Scientist: A phenylalanine juts from a strand of the YmaF family protein of Heliobacterium mobile, amid a site of valines, polar residues and arginines. That protein is our target, and the binder is a nanobody.

The target sequence is: MSMLHTHRFSFLTNRAKNHRHRMSGFTTYKADVPGHRHVFFGSTTLSLDHVHFFTNVTGPPVRVRGGEHFHRMRGRTSFILGHSHAYNGRSQLDRDLPTIR

The starting nanobody is: QVQLQESGGGLVQAGGSLRLSCAASGSIDSSYNAGWYRQAPGKEREFVAAIFGKDETTYADSVKGRFTISRDNAKNTVYLQMNSLKPEDTAVYYCAVADITRGGAAYWGQGTQVTVSS

Here is the predicted structure of the unmutated complex.
Amino acid sequence: MSMLHTHRFSFLTNRAKNHRHRMSGFTTYKADVPGHRHVFFGSTTLSLDHVHFFTNVTGPPVRVRGGEHFHRMRGRTSFILGHSHAYNGRSQLDRDLPTIR
Amino acid sequence: QVQLQESGGGLVQAGGSLRLSCAASGSIDSSYNAGWYRQAPGKEREFVAAIFGKDETTYADSVKGRFTISRDNAKNTVYLQMNSLKPEDTAVYYCAVADITRGGAAYWGQGTQVTVSS
Repeated sequence: MSMLHTHRFSFLTNRAKNHRHRMSGFTTYKADVPGHRHVFFGSTTLSLDHVHFFTNVTGPPVRVRGGEHFHRMRGRTSFILGHSHAYNGRSQLDRDLPTIR
Repeated sequence: QVQLQESGGGLVQAGGSLRLSCAASGSIDSSYNAGWYRQAPGKEREFVAAIFGKDETTYADSVKGRFTISRDNAKNTVYLQMNSLKPEDTAVYYCAVADITRGGAAYWGQGTQVTVSS
């Protein structure tokens, strides 16, 4: 229970107002227990001279062969300049980054 | 649309305590994931604490054991109790929520300044 892990993520939002933004970063750290979820937050990349902010909680772990897992990341960005962007991405696998206690 | 208003910031001596409040113009009960974030001058915004699901909480390592996030659904308010404050906690603190029932729509507050003097 003392080993904590994080996930890297990088993916595009859906198109809105004829443009997209990239969301990237690292989730918060959590122990790899059944049903765990991470918090993710940040600002998108600059597109058409603006950014959006995001904050949410991942889905539960989705296990793959070999015992690694990822999390689905779904939501909408903040509403800025008359619009927001939906996103439906996923994290990278948990074995891409070192654990901490 | 949900509007968030932080309050409770201010100047405090090291070792002291503050309680931040984030009042929402609408319901922010268990249908919202809520959190606190902070940003010091010249640094990127960083995670502090979150409350989600049926009052599941998580904290940044730097504040664990000193800060407590909670919410009062009847008052549509999220709190951050900050104890044993250190100068390194000096930052603008932001409340943010994600509305689970509306596709995870994110709302951010304007921020409240916390300054911890030695």

How do they meet?

Colleague: All structures and outcomes here are computed, not measured, with each effect inferred by comparing scores of predicted interfaces. Numbering runs sequentially along each chain, not by an antibody scheme. That phenylalanine, target Phe41, lies against Tyr37 and Phe47 of the binder's framework, while framework Trp108 covers target Phe53 and Thr55. From the binder's CDR loops, Asn33 and Phe52 meet target Val57, Ala98 meets target Asn56, and Glu56 forms a salt bridge with target Lys30. Each step modifies the incumbent, the best design so far.

Scientist: What does Ala106Ser in CDR3 do?

Colleague: Predicted affinity is higher, and Ser106 is carried forward. Alanine only grazes the target, around Phe53 to Thr55 and Arg76 to Phe79. Serine makes a hydrogen bond to the backbone of target Arg76, which probably anchors the loop with little added bulk.

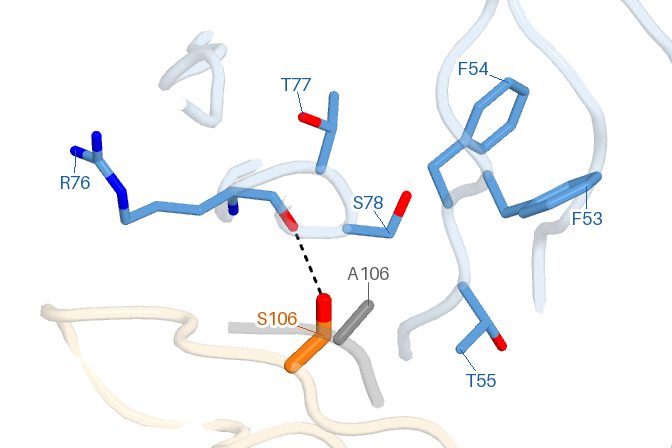
Ala106Ser, with the old side chain gray, the new one orange and target residues blue, including Phe53, Thr55 and Arg76. These views use one predicted model apiece and draw its polar contacts as dashes; the text counts only contacts that most of the models share.

Scientist: And Phe52Arg in CDR2?

Colleague: It is far inferior by the score. Phenylalanine rests on target Val57, whereas the arginine variant cannot be placed reliably. A flexible, charged side chain is plausibly a poor cover for a valine.

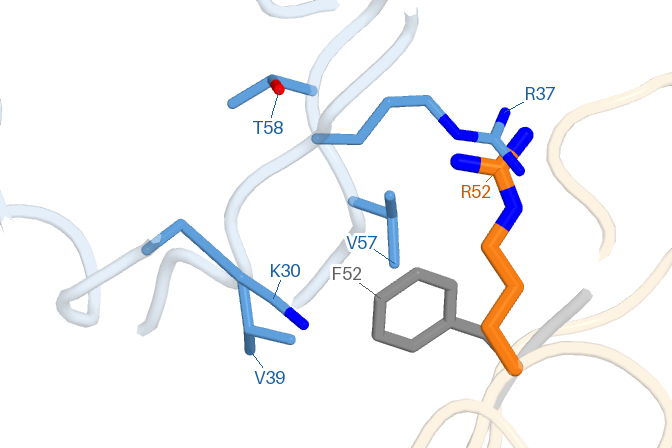
Phe52Arg overlaid on the earlier pose, near target Lys30, Arg37, Val39 and Val57.

Scientist: What about the opposite charge, Phe52Glu?

Colleague: Predicted affinity is again far lower, with no trustworthy binding pose. Since both charges fail, losing the nonpolar contact with target Val57 is a likelier cause than the sign of the charge.

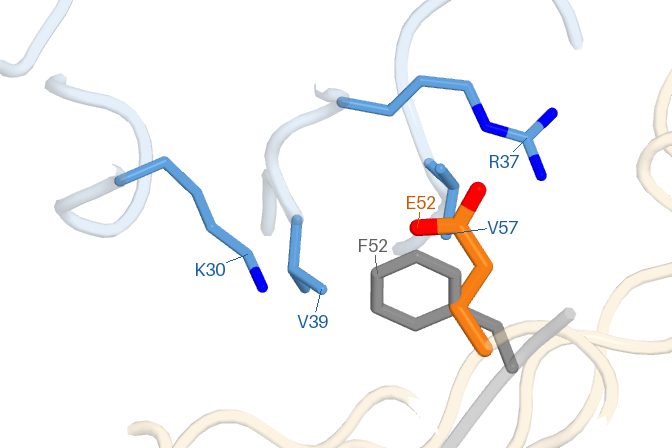
Phe52Glu overlaid on the earlier pose, near target Lys30, Arg37 and Val57.

Scientist: How does Phe52Tyr/Ile100Thr/Gly103Ala fare, across CDR2 and CDR3?

Colleague: By the score it is far inferior, and its placement is uncertain. In the incumbent, Phe52 lies on target Val57, Ile100 brushes target Arg37, Asn56 and Val57, and Gly103 skims target Gly75 and Arg76. Two new hydroxyls or a less flexible loop could be responsible, but the step does not separate them.

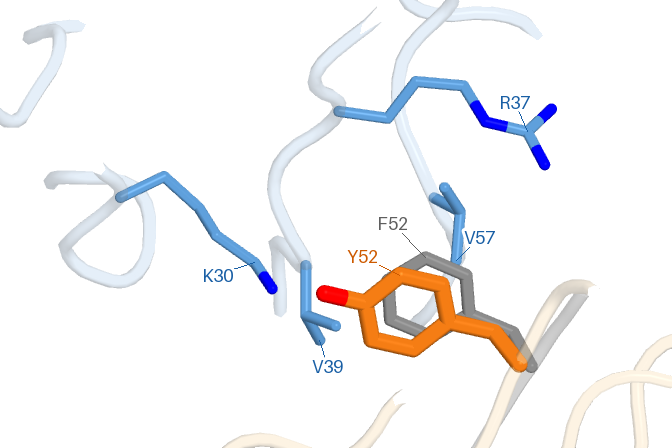
Phe52Tyr overlaid on the earlier pose, beside target Val39 and Val57.

Scientist: What happens with Asn33Pro in CDR1?

Colleague: Predicted affinity is much lower. Asparagine sits against target Asn56 and Val57, and no dependable complex emerges with proline. Proline restricts the backbone and removes its amide hydrogen, so it may distort this part of the binder.

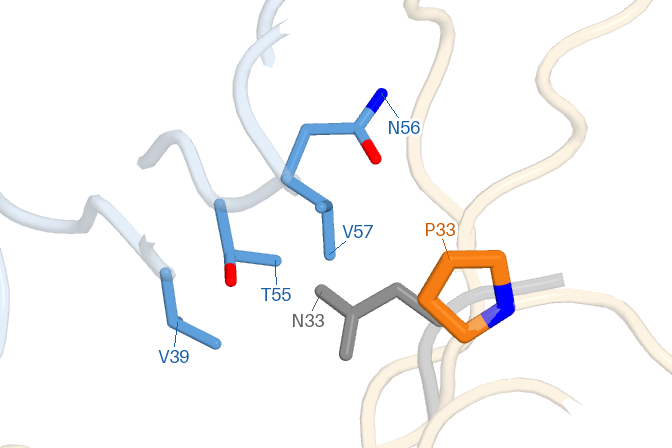
Asn33Pro overlaid on the earlier pose, near target Thr55, Asn56 and Val57.

Scientist: And Arg102Ser in CDR3?

Colleague: Predicted affinity is essentially unchanged, so the incumbent stays. Arginine only brushes target Arg74, and serine has no lasting contact. Elsewhere, binder Asn33 gains a hydrogen bond to target Asn56, and binder Ala96 and Ser106 engage target Thr55, without net benefit. The arginine side chain appears dispensable.

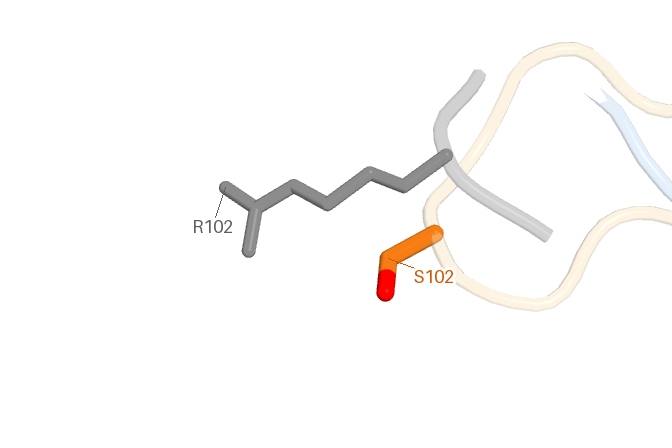
Arg102Ser, with the old binder overlaid on the new pose and no target residue close enough to draw.

Scientist: What of Gly104Ser, in the same loop?

Colleague: That change is inferior by the score. Glycine forms a hydrogen bond with target Arg76, backbone to backbone, while serine keeps only a light touch. A side chain may disfavor the loop shape that allows this bond.

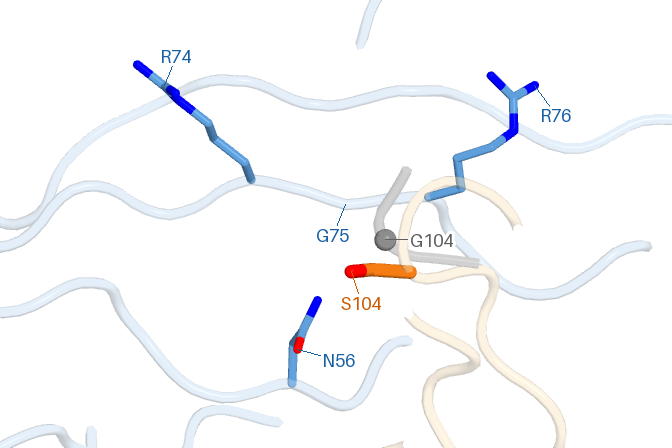
Gly104Ser beside target Asn56, Gly75 and Arg76.

Scientist: How about Ile100Tyr?

Colleague: Predicted affinity is far lower. Isoleucine lightly touches target Arg37, Asn56 and Val57. Tyrosine grazes only Asn56, and binder Ala98 loses its packing on that residue. The larger ring may displace CDR3, so even a marginal contact can have limited room.

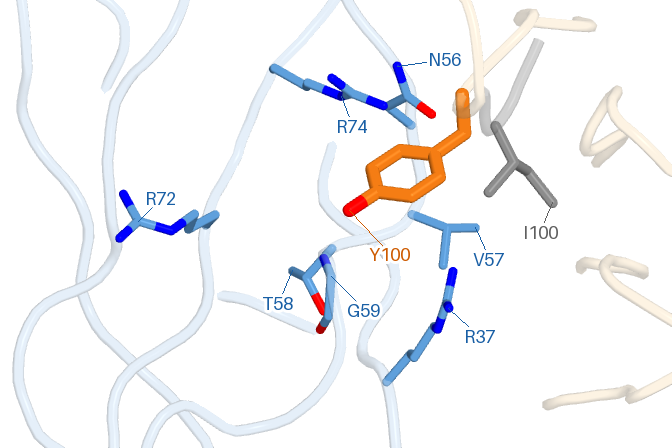
Ile100Tyr near target Arg37, Asn56 and Val57.

Scientist: What comes of Ala50Asp/Asp99Ile/Gly103Arg, in CDR2 and CDR3?

Colleague: It is far inferior by the score, with no reliable pose. Beforehand, binder Ala50 grazes target Val39, Asp99 makes a backbone hydrogen bond to target Asn56, and Gly103 skims target Gly75 and Arg76. An acid beside a valine and an arginine beside an arginine both look unfavorable, though no single change can be blamed.

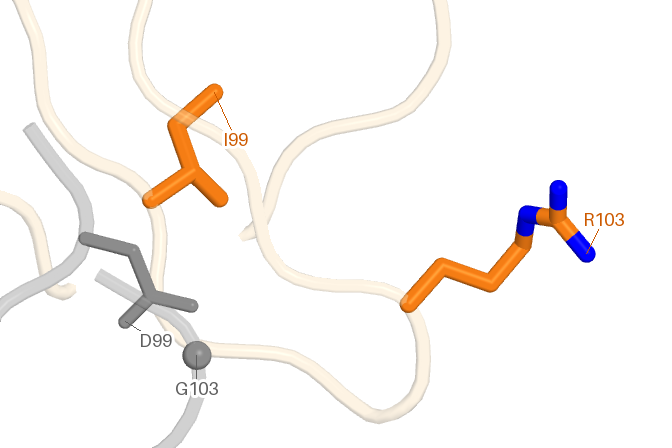
Gly103Arg and Asp99Ile overlaid on the earlier pose, with no target residue close enough to draw.

Scientist: And Phe52Ile/Thr58Val, both in CDR2?

Colleague: The pair has much lower predicted affinity. In the incumbent, Phe52 covers target Val57 and Thr58 lies on target Val39. The variant finds no convincing pose, so nonpolar character alone seems insufficient beside these valines.

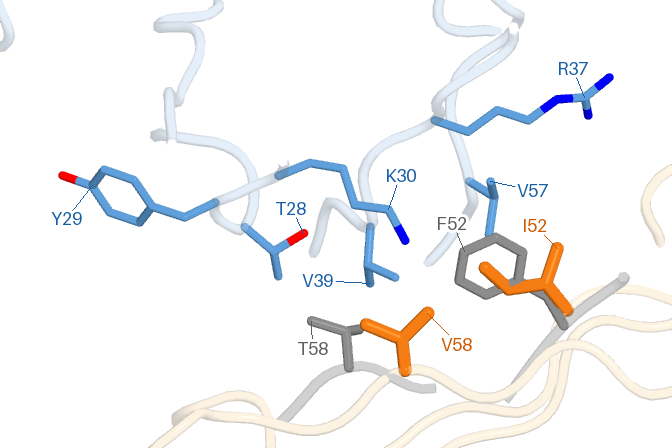
Phe52Ile/Thr58Val near target Thr28, Lys30, Val39 and Val57.

Scientist: What does Phe52Ile do alone?

Colleague: Predicted affinity is lower than the incumbent's, though less severely. Isoleucine still rests on target Val57, perhaps covering it less well than the ring does. The comparison suggests that Thr58Val adds to the previous step's loss, at least alongside Ile52.

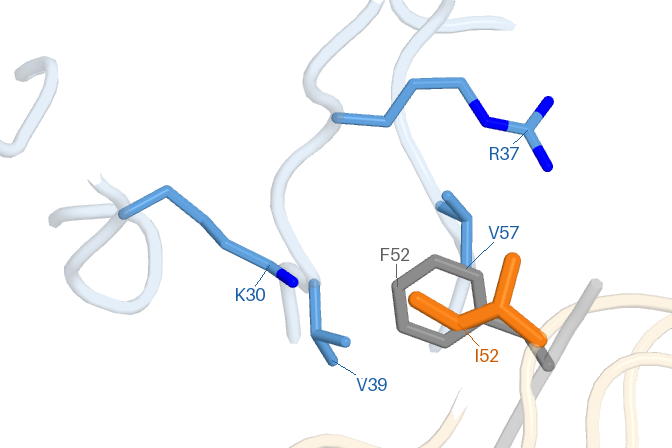
Phe52Ile beside target Arg37, Val39 and Val57.

Scientist: How does Asn33Leu/Ala105Pro, in CDR1 and CDR3, compare?

Colleague: It is superior by the score and becomes the incumbent. Leu33 keeps asparagine's contacts with target Asn56 and Val57 and also reaches target Val39 and Thr55. Pro105 nestles against target Arg76 and Phe79, where alanine has no steady partner, and binder Ala50 settles onto target Val39. Leucine plausibly suits the two valines, and proline may stiffen CDR3, but their shares are unresolved.

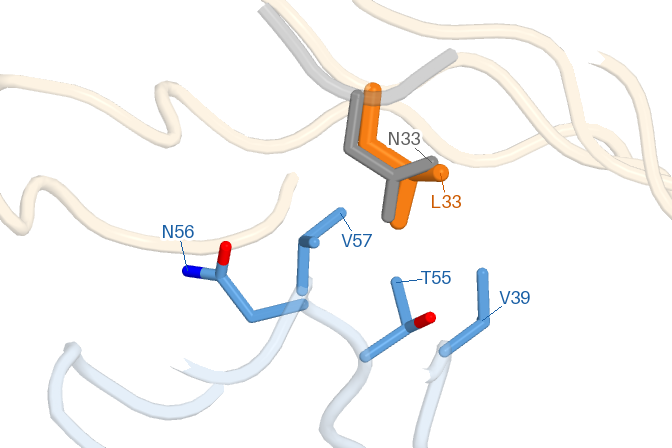
Asn33Leu with target Val39, Thr55, Asn56 and Val57.

Scientist: What about Ala50Leu/Pro105Tyr?

Colleague: Predicted affinity is far lower. Leu50 adds target Phe41 to its contact with Val39, but binder Phe47 loses target Thr28 and Val39, and binder Thr58 also leaves Val39. Tyr105 holds target Arg76 but not Phe79. New contacts from binder Glu56 to target Lys30 and binder Gly104 to target Asn56 do not compensate. Leucine may crowd its neighbors, though either change could be costly.

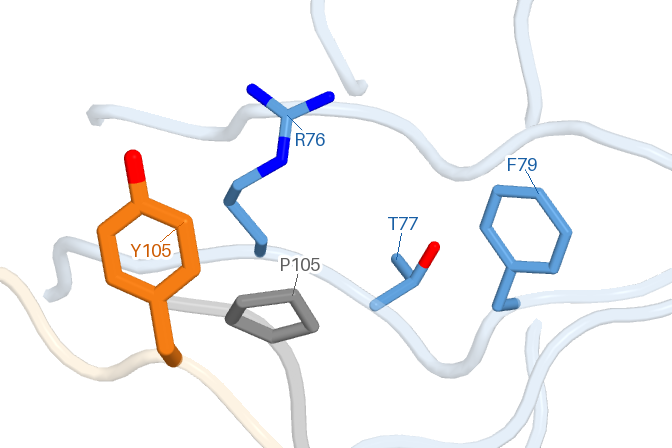
Pro105Tyr beside target Arg76, Thr77 and Phe79.

Scientist: And Phe52Ile/Arg102Gly/Gly104Asn?

Colleague: Predicted affinity is higher, and all three changes are kept. Ile52 contacts only target Val57, where phenylalanine by now also reaches Val39. Gly102 trades a faint contact with target Arg74 for a backbone hydrogen bond to target Arg76. Asn104 just brushes that Arg76, much as glycine does.

The surroundings shift too. Binder Glu56 moves its salt bridge from target Lys30 to Arg37, binder Arg45 moves from target Phe53 to Phe41, Pro105 gains target Ser84, and Ala50 loosens from target Val39. Since Phe52Ile alone is inferior in an earlier background, the CDR3 changes may supply the gain, but nothing isolates them.

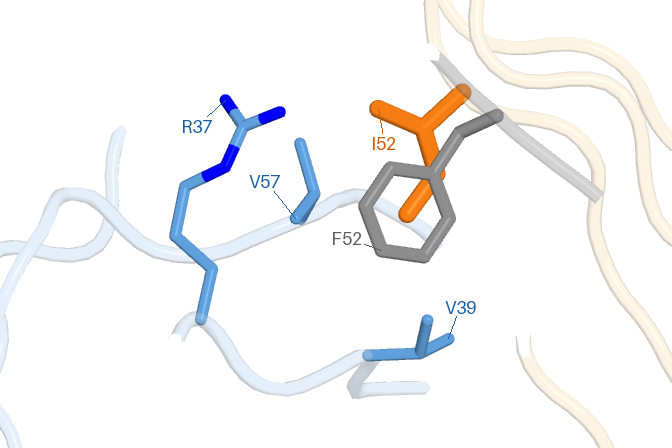
Phe52Ile with target Arg37, Val39 and Val57.

Scientist: What does Leu33Arg do?

Colleague: By the score, it is inferior. Leucine spans target Val39, Asn56 and Val57, while arginine retains only Val57. The binder also loses Tyr37's packing on target Thr55, Ile100's on target Val57 and Glu56's salt bridge, although its Trp108 gains target Phe41. A charged group probably fits poorly between the valines.

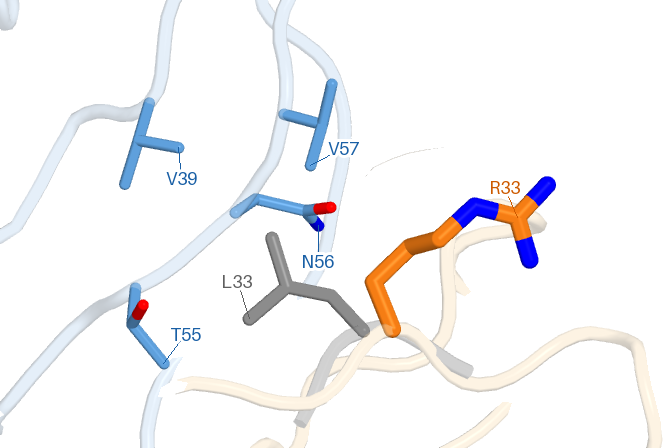
Leu33Arg near target Val39, Asn56 and Val57.

Scientist: How about Gly102Asn/Asn104Tyr/Ser106Asp, all in CDR3?

Colleague: Predicted affinity is much lower, and the complex is no longer modelled with confidence. In the incumbent, Gly102 bonds to target Arg76, Asn104 grazes it, and Ser106 makes hydrogen bonds to the backbone of target Arg76, Thr77 and Ser78. Larger side chains and a new charge could disrupt this close pairing, but the culprit is unclear.

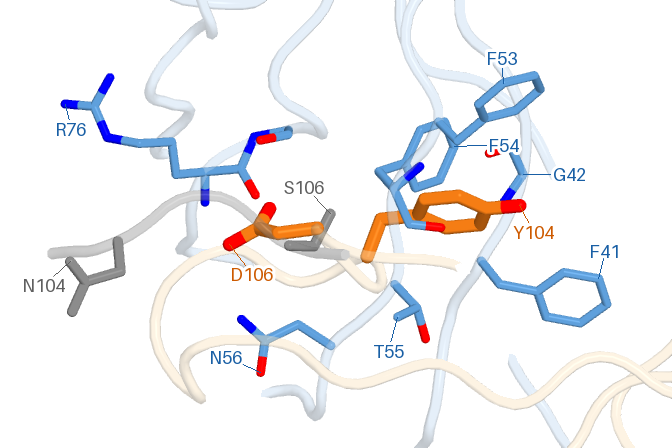
Asn104Tyr and Ser106Asp overlaid on the earlier pose, near target Phe53, Thr55, Arg76 and Thr77.

Scientist: And Leu33Thr?

Colleague: It has lower predicted affinity. Threonine misses target Val39 and scarcely reaches Asn56 and Val57. Binder Tyr37 and Ile100 again lose their packing on target Thr55 and Val57. Together with the arginine result, this suggests that leucine's nonpolar reach matters and supports its neighbors.

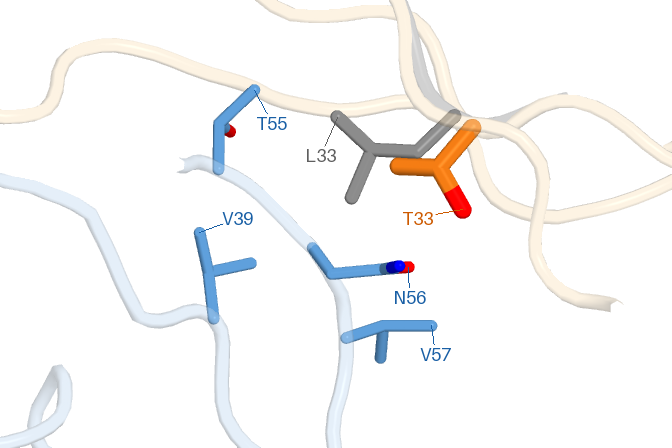
Leu33Thr beside target Val39, Thr55, Asn56 and Val57.

Scientist: What happens with Ala50Ser/Ser106Gly?

Colleague: The variant is inferior by the score. Ser50 grazes target Val39 just as alanine does. Gly106 keeps the backbone bond to target Thr77 but loses the bonds to Arg76 and Ser78. Binder Arg45 also leaves target Phe41, and Pro105 leaves target Ser84. The lost bonds point toward position 106, although Ala50Ser may contribute.

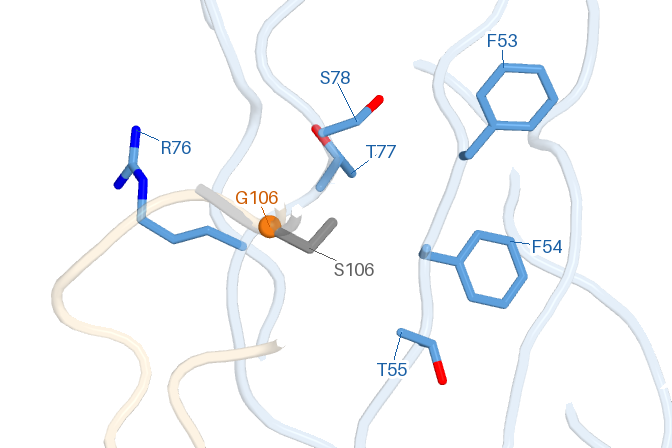
Ser106Gly with target Arg76, Thr77 and Ser78.

Scientist: Which design is best overall?

Colleague: The incumbent, carrying Asn33Leu/Phe52Ile/Arg102Gly/Gly104Asn/Ala105Pro/Ala106Ser. Its predicted affinity is far higher than the starting design's, and its interface is modelled with confidence.

Its sequence is: QVQLQESGGGLVQAGGSLRLSCAASGSIDSSYLAGWYRQAPGKEREFVAAIIGKDETTYADSVKGRFTISRDNAKNTVYLQMNSLKPEDTAVYYCAVADITGGNPSYWGQGTQVTVSS

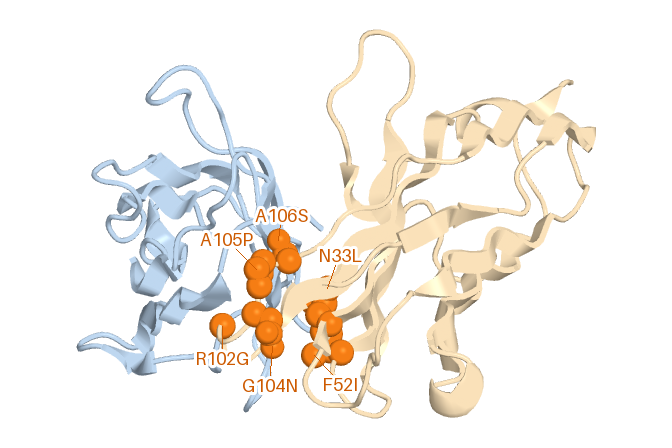
The whole final complex, with the target pale blue, the binder pale orange and side chains that differ from the start as orange spheres.

Scientist: So what does this target want from a binder?

Colleague: The predictions favor nonpolar cover over its strands. Leucine at binder position 33 bridges target Val39 and Val57, and position 52 takes phenylalanine or, with the accompanying CDR3 changes, isoleucine. The framework aromatics Tyr37, Phe47 and Trp108 cover the area around target Phe41, Phe53 and Thr55, while binder Glu56 pairs with a basic residue, though none of those four is varied.

They also favor a compact CDR3 along target Arg76 to Phe79, with Gly102 offering its backbone, Pro105 its ring and Ser106 both backbone and hydroxyl. They disfavor charge at binder position 52, arginine, threonine or proline at 33, and tyrosine at 100. Less certainly, since the evidence comes from combined changes, they argue against enlarging the binder's Ala50 or replacing its Thr58 or Ser106.